# Editing a minibinder against a BRO1 domain protein

The target is a BRO1 domain-containing protein from Heracleum sosnowskyi, and the sequence here may be just one domain of it. The site is a largely helical surface, bordered by loops, that mixes aromatic, aliphatic and charged side chains.

Target sequence: MLLHLRSSSQHVRTDSEEATAPSNVASLNEHTEINWHHVQFKTTLFLAEACGRYAAQLYDKKEFGEEIAWLKKGIDALHEARKSFSKGTAHQILDAFNTSESNLKYKLERAMKENDQVYRMRVPDKEMDFPESFLALEGH

Starting binder, 67 residues: MSFFDRIKSSKDLDEKKKKLKIKFKNNPEAELEFLKKNGPDSGLEEIPDEKWSPKELLEMAKELLKN

Backbone model:
């Protein structure tokens, strides 16, 4: 909640970085293609981070096998999105991907080690989804 | 299929991109406006603050793909 209050004023403006023309090289066609890749990568980054933070909630609920499964899902999402990597991908997005993946892998290795040594919970299959309360309905 | 399920798959993102390109084929001004709202510098810049919950992150991902 506090994060939303502090960042909402910048979000409302939506012009801080665009005003400096960071992505405008005076080419509408290149801007269009770069923007689609950017949307894809930012969406995947948010998904992977959600996986990792949900895994932390599962740990708090003592769902140690599920924690491992969700950390793997986050890493897999990042790996799949890297297949769409292009020269137009912003360095900030690439750095965020590397940071997110490193953090998720570190947490996964720790979670697997703790589970192997202490909890010994079964790790569920890959076919898990977020709780329905997290999902937004969409229409076409 | 839920919106979240589509976020998980790059194939669904490519399909949505194709559908939006068809939708904007006769309206390039609307396409430009959509890309300004959803492209680079349109919102969050990097890994969100650690205080953001998984639900909030999914809501932000939904906002990026809102059409």
């Amino acid at each position: 909640m506090l994060l939303h209050l502090r960042s909402s004023s910048q979000h409302v403006r939506t012009d801080s970085e665009e005003a400096t023309a960071p992505s405008n090289v005076a080419s509408l066609n290149e801007h269009t293609e770069i923007n689609w890749h950017h949307v894809q990568f930012k969406t995947t980054l948010f998904l992977a981070e959600a996986c990792g933070r949900y895994a932390a909630q599962l740990y708090d609920k003592k769902e140690f096998g599920e924690e491992i499964a969700w950390l793997k899902k986050g890493i897999d999402a990042l790996h799949e999105a890297r297949k769409s990597f292009s020269k137009g991908t912003a360095h900030q997005i690439l750095d965020a991907f590397n940071t997110s993946e490193s953090n998720l892998k570190y947490k996964l290795e720790r979670a697997m080690k703790e589970n192997d040594q202490v909890y010994r919970m079964r790790v569920p299959d890959k076919e898990m989804d977020f709780p329905e309360s997290f999902l937004a309905l969409e229409g076409h | 299929m839920s919106f979240f399920d589509r976020i998980k798959s790059s194939k669904d993102l490519d399909e949505k991109k194709k559908k939006l390109k068809i939708k904007f084929k006769n309206n390039p001004e609307a396409e430009l406006e959509f890309l300004k709202k959803n492209g680079p510098d349109s919102g969050l810049e990097e890994i969100p603050d650690e205080k953001w919950s998984p639900k909030e992150l999914l809501e932000m991902a939904k906002e990026l793909l809102k059409n």

The structures are predictions, and every verdict on binding is computed from their interfaces rather than measured. Each round edits the parent sequence, meaning the best binder so far.

## Round 1: E56S

Binder Glu56, in helix 5, has no steady contact with the target. Changing it to serine is predicted to diminish binding, and the variant cannot be placed with confidence. The contacts don't explain this, though serine's lower helix propensity may contribute.

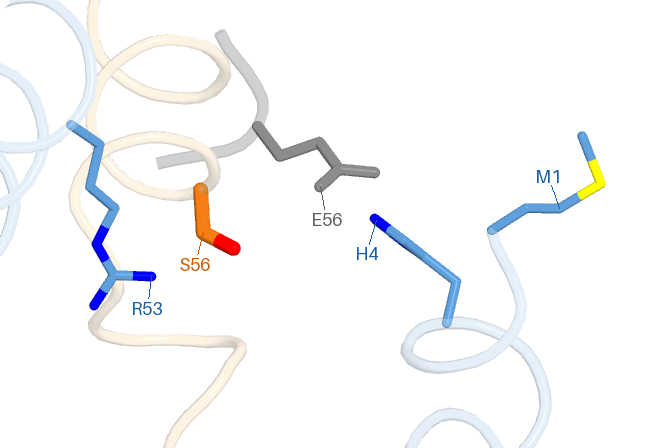
E56S overlaid on the parent's pose near target Met1, His4 and Arg53, with the old side chain gray, the new one orange and target residues blue. Throughout, dashed lines are the polar contacts of just the one model drawn; the discussion ignores those that don't recur across predictions.

## Round 2: P48F

Binder Pro48, in helix 4, rests against target Phe46 and makes a backbone hydrogen bond to target Arg53. Phenylalanine here comes out far ahead in the prediction, and P48F joins the parent sequence.

The pose shifts, and the ring lies against target Glu49, Ala96, Thr99 and Ser100. It probably covers this patch of mostly small side chains well, although new contacts elsewhere, including a hydrogen bond from binder Phe4 to target Asp129, may also help.

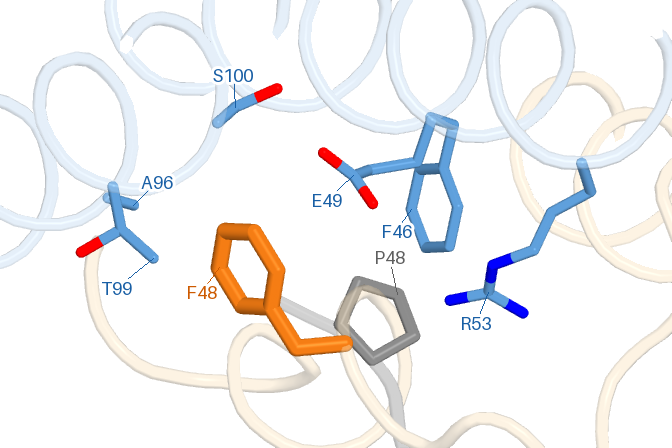
P48F with target Phe46, Glu49, Arg53, Ala96, Thr99 and Ser100.

## Round 3: L44Q

Also in helix 4, binder Leu44 sits against target Lys42, Gln92, Ile93 and Ala96. Glutamine is predicted to diminish binding sharply, leaving no reliable placement. A polar amide is probably a poor substitute for leucine beside these isoleucine and alanine side chains.

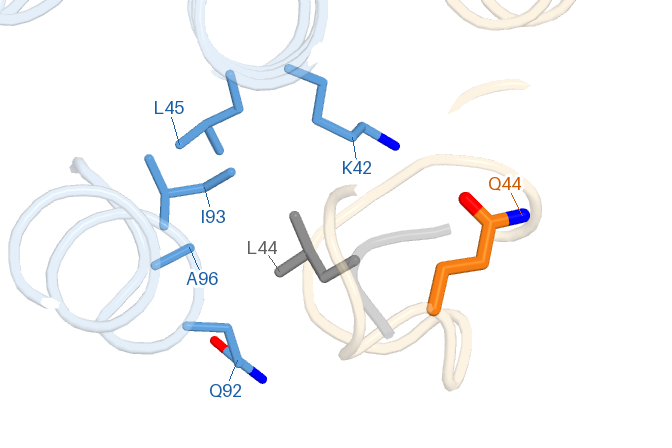
L44Q overlaid on the parent's pose near target Lys42, Gln92, Ile93 and Ala96.

## Round 4: E31Y

Binder Glu31, in helix 3, touches target Thr32 and hydrogen-bonds to target Trp36. The tyrosine variant falls far behind in the prediction. The binder shifts, and the ring meets target Leu28 and His31 instead. Losing the tryptophan hydrogen bond is a plausible cause.

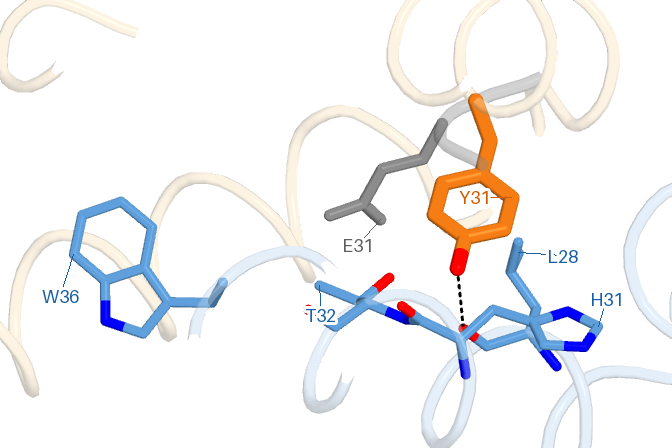
E31Y with target Leu28, His31, Thr32 and Trp36.

## Round 5: L13F and L58I

Binder Leu13, in helix 2, contacts target Trp36, Val39 and Gln40, while binder Leu58, in helix 5, contacts target Ala50 and Phe130. Together the edits are predicted to boost binding, and both are carried forward.

Phe13 keeps the same partners, and Ile58 adds target Phe134. Binder Lys21 regains a salt bridge to target Glu33 that was lost in round 2, and both it and binder Phe24 now touch target Trp36. Closer packing around the aromatics may explain the gain, but neither edit can be credited alone.

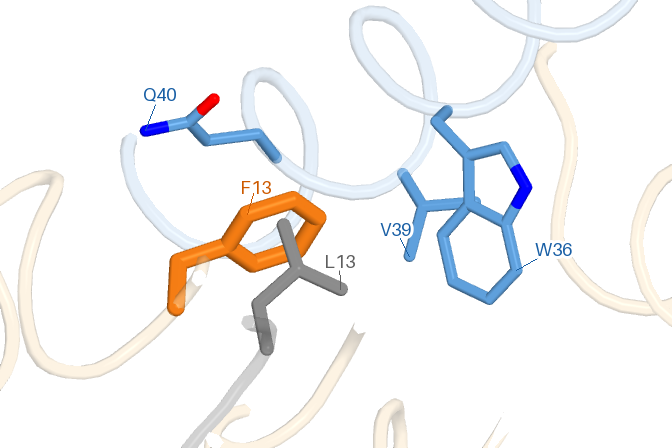
L13F with target Trp36, Val39 and Gln40.

## Round 6: D41P and K66R

Both binder positions are in loops: Asp41 hydrogen-bonds to target Gln92, and Lys66 has no lasting partner. This pair is predicted to diminish binding greatly.

Neither new residue holds a target contact, and the pose shifts, taking binder Phe4 away from target Cys51 and Lys73. Proline removes the hydrogen-bonding side chain and constrains the loop, making it the likelier culprit, though it isn't tested alone.

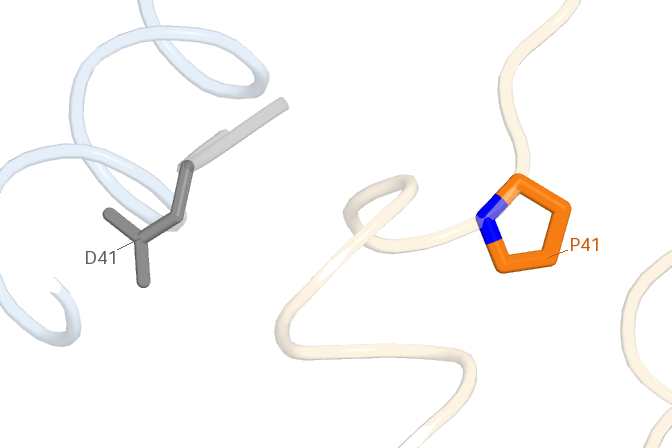
D41P with the old binder overlaid on the new pose and no target residue near enough to draw.

## Round 7: F13G and D41A

Binder Phe13 lies against target Trp36, Val39 and Gln40, and binder Asp41 bonds to target Gln92. With both trimmed, the design comes out far behind in the prediction.

Gly13 offers only a backbone hydrogen bond to target Trp36, and Ala41 just grazes target Gln92. Binder Lys21, Phe24 and Glu31 also lose interactions with the tryptophan. Lost packing, a helix loosened by glycine and the missing aspartate could all contribute.

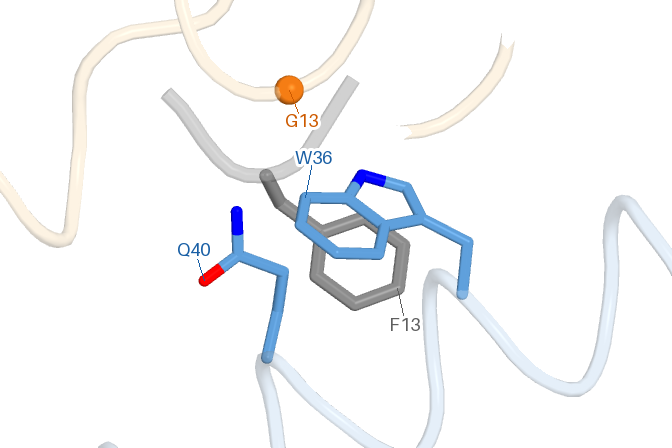
F13G with target Trp36 and Gln40, the old binder overlaid on the new pose.

## Round 8: N38R

Binder Asn38, in helix 3, makes a backbone hydrogen bond to target Lys42. Arginine is predicted to boost binding, so the parent sequence takes on N38R.

The backbone bond stays, and the only addition is a hydrogen bond from binder Ser2 to target Glu127. Arginine might stabilize the helix better than asparagine, but its own contacts don't account for the gain.

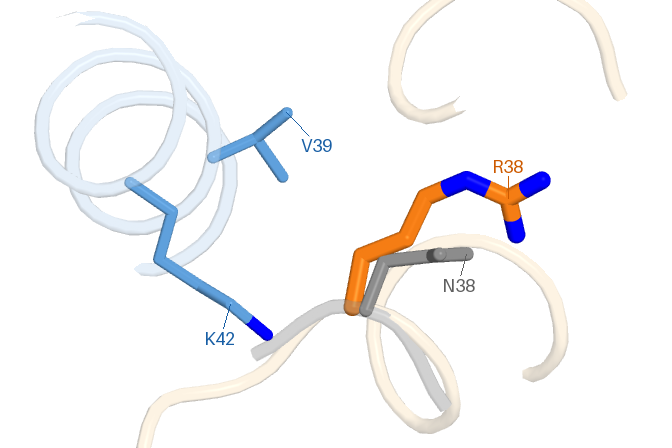
N38R with target Val39 and Lys42.

## Round 9: K8H and K21Y

Binder Lys8, in helix 1, touches target Ala77 and Glu80. Binder Lys21, in helix 2, forms a salt bridge with target Glu33 and leans on target Trp36. Replacing both puts the design far behind in the prediction, with its position uncertain. Each edit removes a positive charge beside a target glutamate, so either could be responsible.

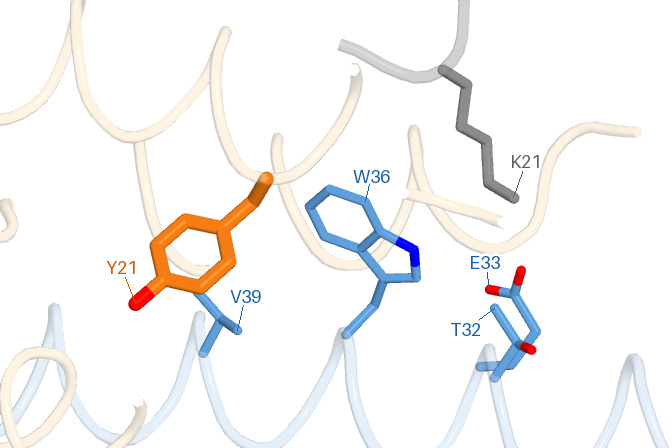
K21Y overlaid on the parent's pose near target Thr32, Glu33, Trp36 and Val39.

## Round 10: L57A

Binder Leu57, in helix 5, nestles among target Phe46, Glu49, Ala50 and Arg53. Alanine is predicted to diminish binding severely, and no dependable pose emerges. It suits a helix well, so the likely problem is the space its small methyl group leaves unfilled.

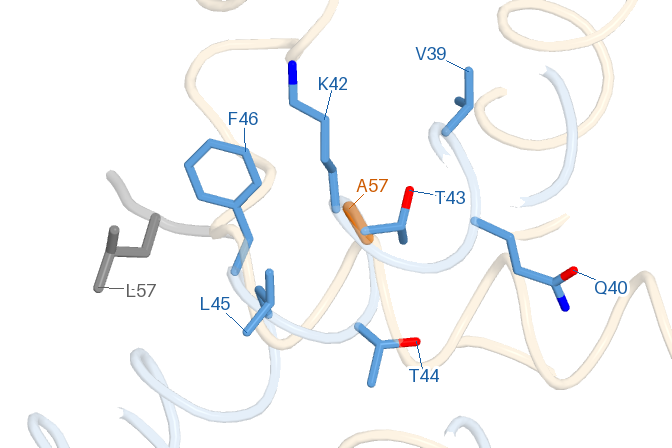
L57A overlaid on the parent's pose, with target residues including Lys42, Thr43, Leu45 and Phe46.

## Round 11: E31Y

In the current parent sequence, binder Glu31 both touches and hydrogen-bonds to target Trp36. Tyrosine again lands far behind in the prediction. This time it meets target Phe46, and binder Phe4 loses target Leu47. Both attempts give up the Trp36 bond, which suggests that a new ring contact doesn't make up for it.

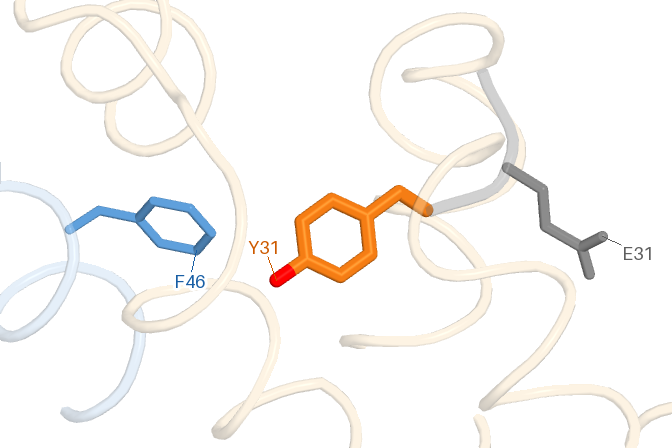
E31Y with target Phe46, the old binder overlaid on the new pose.

## Round 12: D5T and I47V

Binder Asp5, in helix 1, sits near the like charge of target Glu127. Binder Ile47, in helix 4, contacts target Leu45, Phe46 and Glu49, with a backbone hydrogen bond to target Arg53. Predicted binding is about level after these edits, and neither is kept.

Val47 preserves those contacts, and Thr5 touches target Asp129 and Leu135. Any relief of charge repulsion may be offset by binder Ser2 and Phe3 losing their hydrogen bonds to the target.

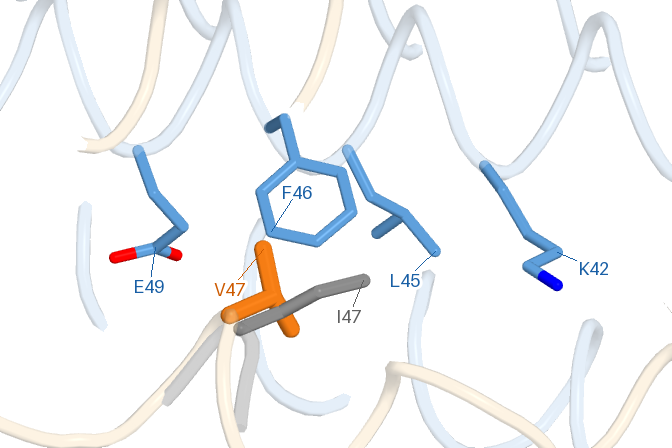
I47V with target Lys42, Leu45, Phe46 and Glu49.

## Round 13: K62M

Binder Lys62, in helix 5, only brushes target Leu135. Methionine comes out neither ahead nor behind in the prediction, so the parent sequence stands. It touches target Glu138, while binder Ser2 loses its bond to target Glu127. This position seems peripheral.

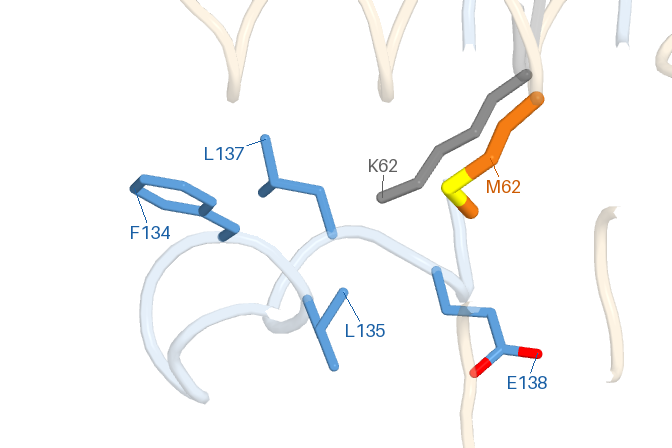
K62M with target Phe134, Leu135, Leu137 and Glu138.

## Round 14: P54L

Early in helix 5, binder Pro54 fits against target Ala50, Arg53, Tyr54, Gln57 and Phe134. Leucine is predicted to diminish binding heavily.

It keeps most of those partners, trading target Gln57 for Phe130, but binder Ser2 and Phe4 lose their hydrogen bonds to the target loop. Proline's compact, rigid ring may suit the start of this helix, where a longer side chain could disturb its neighbors.

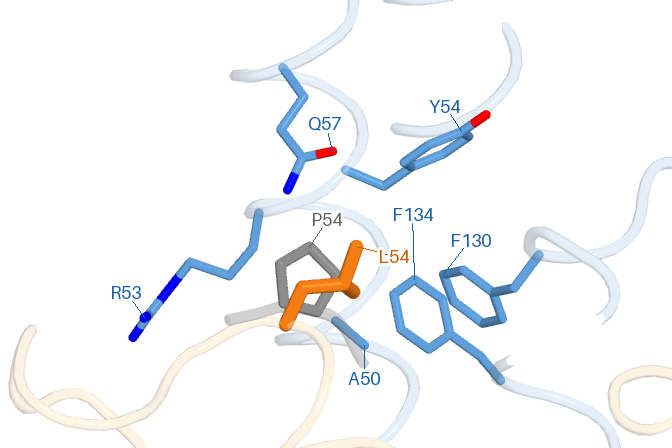
P54L with target Ala50, Arg53, Tyr54, Gln57, Phe130 and Phe134.

## Round 15: I58K

Binder Ile58 is surrounded by target Ala50, Phe130 and Phe134. Lysine leaves the design far behind in the prediction, without a trustworthy pose. Leucine and isoleucine both fit here, so burying a charge in this nonpolar patch is the probable cost.

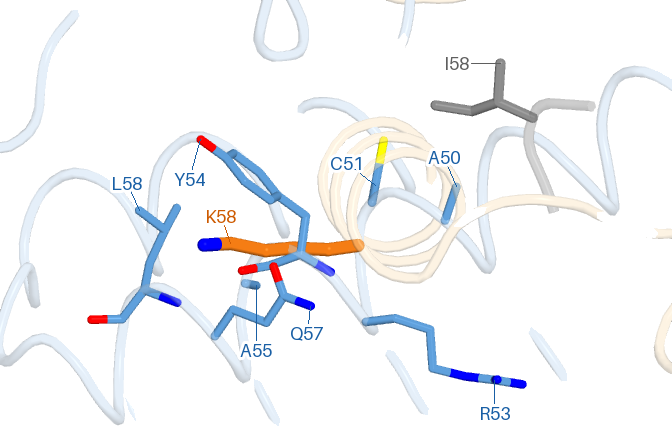
I58K overlaid on the parent's pose, with target residues including Ala50, Cys51 and Tyr54.

## Round 16: P40S and F48L

Binder Pro40, in a loop, touches target His38, Ala90, Gln92 and Ile93, and binder Phe48 covers target Glu49, Ala96, Thr99 and Ser100. The combination is predicted to diminish binding.

Ser40 exchanges its packing for a backbone hydrogen bond to target Lys42, while Leu48 keeps the same partners with a smaller side chain. Either change may reduce the buried surface.

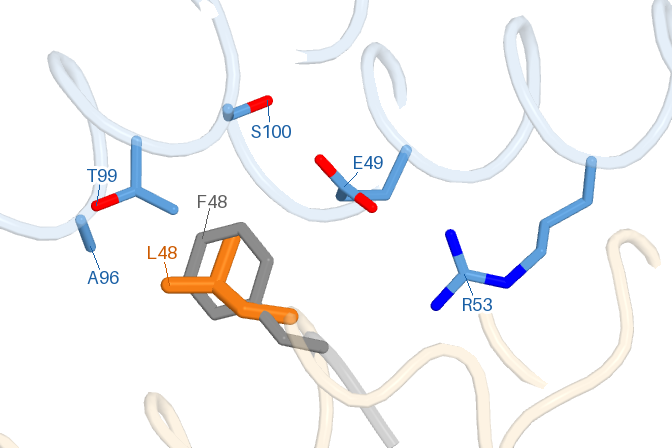
F48L with target Glu49, Arg53, Ala96, Thr99 and Ser100.

## What the target wants from a binder

The best design is the one from round 8, carrying L13F, N38R, P48F and L58I. It comes out far ahead of the start in the prediction, with a confidently modelled interface.

Final binder: MSFFDRIKSSKDFDEKKKKLKIKFKNNPEAELEFLKKRGPDSGLEEIFDEKWSPKELIEMAKELLKN

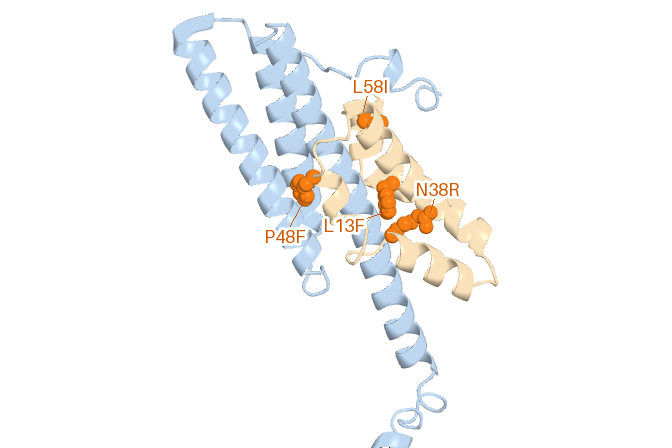
The final complex, with the target pale blue, the binder pale orange and side chains that differ from the start as orange spheres.

The predictions favor nonpolar side chains along the target's helices. Binder Phe48, the largest gain, covers the patch around target Ala96, with binder Leu44 beside target Ile93. Helix 5 supplies a compact Pro54, a space-filling Leu57 and a hydrophobic Ile58 around target Ala50. Binder Phe4 also makes broad contact, including target Leu47 and Phe130, but is never edited.

Around target Trp36, the predictions favor a bulky residue at binder position 13 and a hydrogen-bonding glutamate at 31. They also support keeping binder Lys8 and Lys21 near target glutamates, and binder Pro40 and Asp41 near target Gln92, although those four, like position 13, are only tested in paired edits. Binder Arg38 and Glu56 are preferred for reasons the contacts leave unclear.

The changes to avoid, going by these models, are polar or charged side chains at binder positions 44 and 58, a small one at 57, leucine at 54 and tyrosine at 31.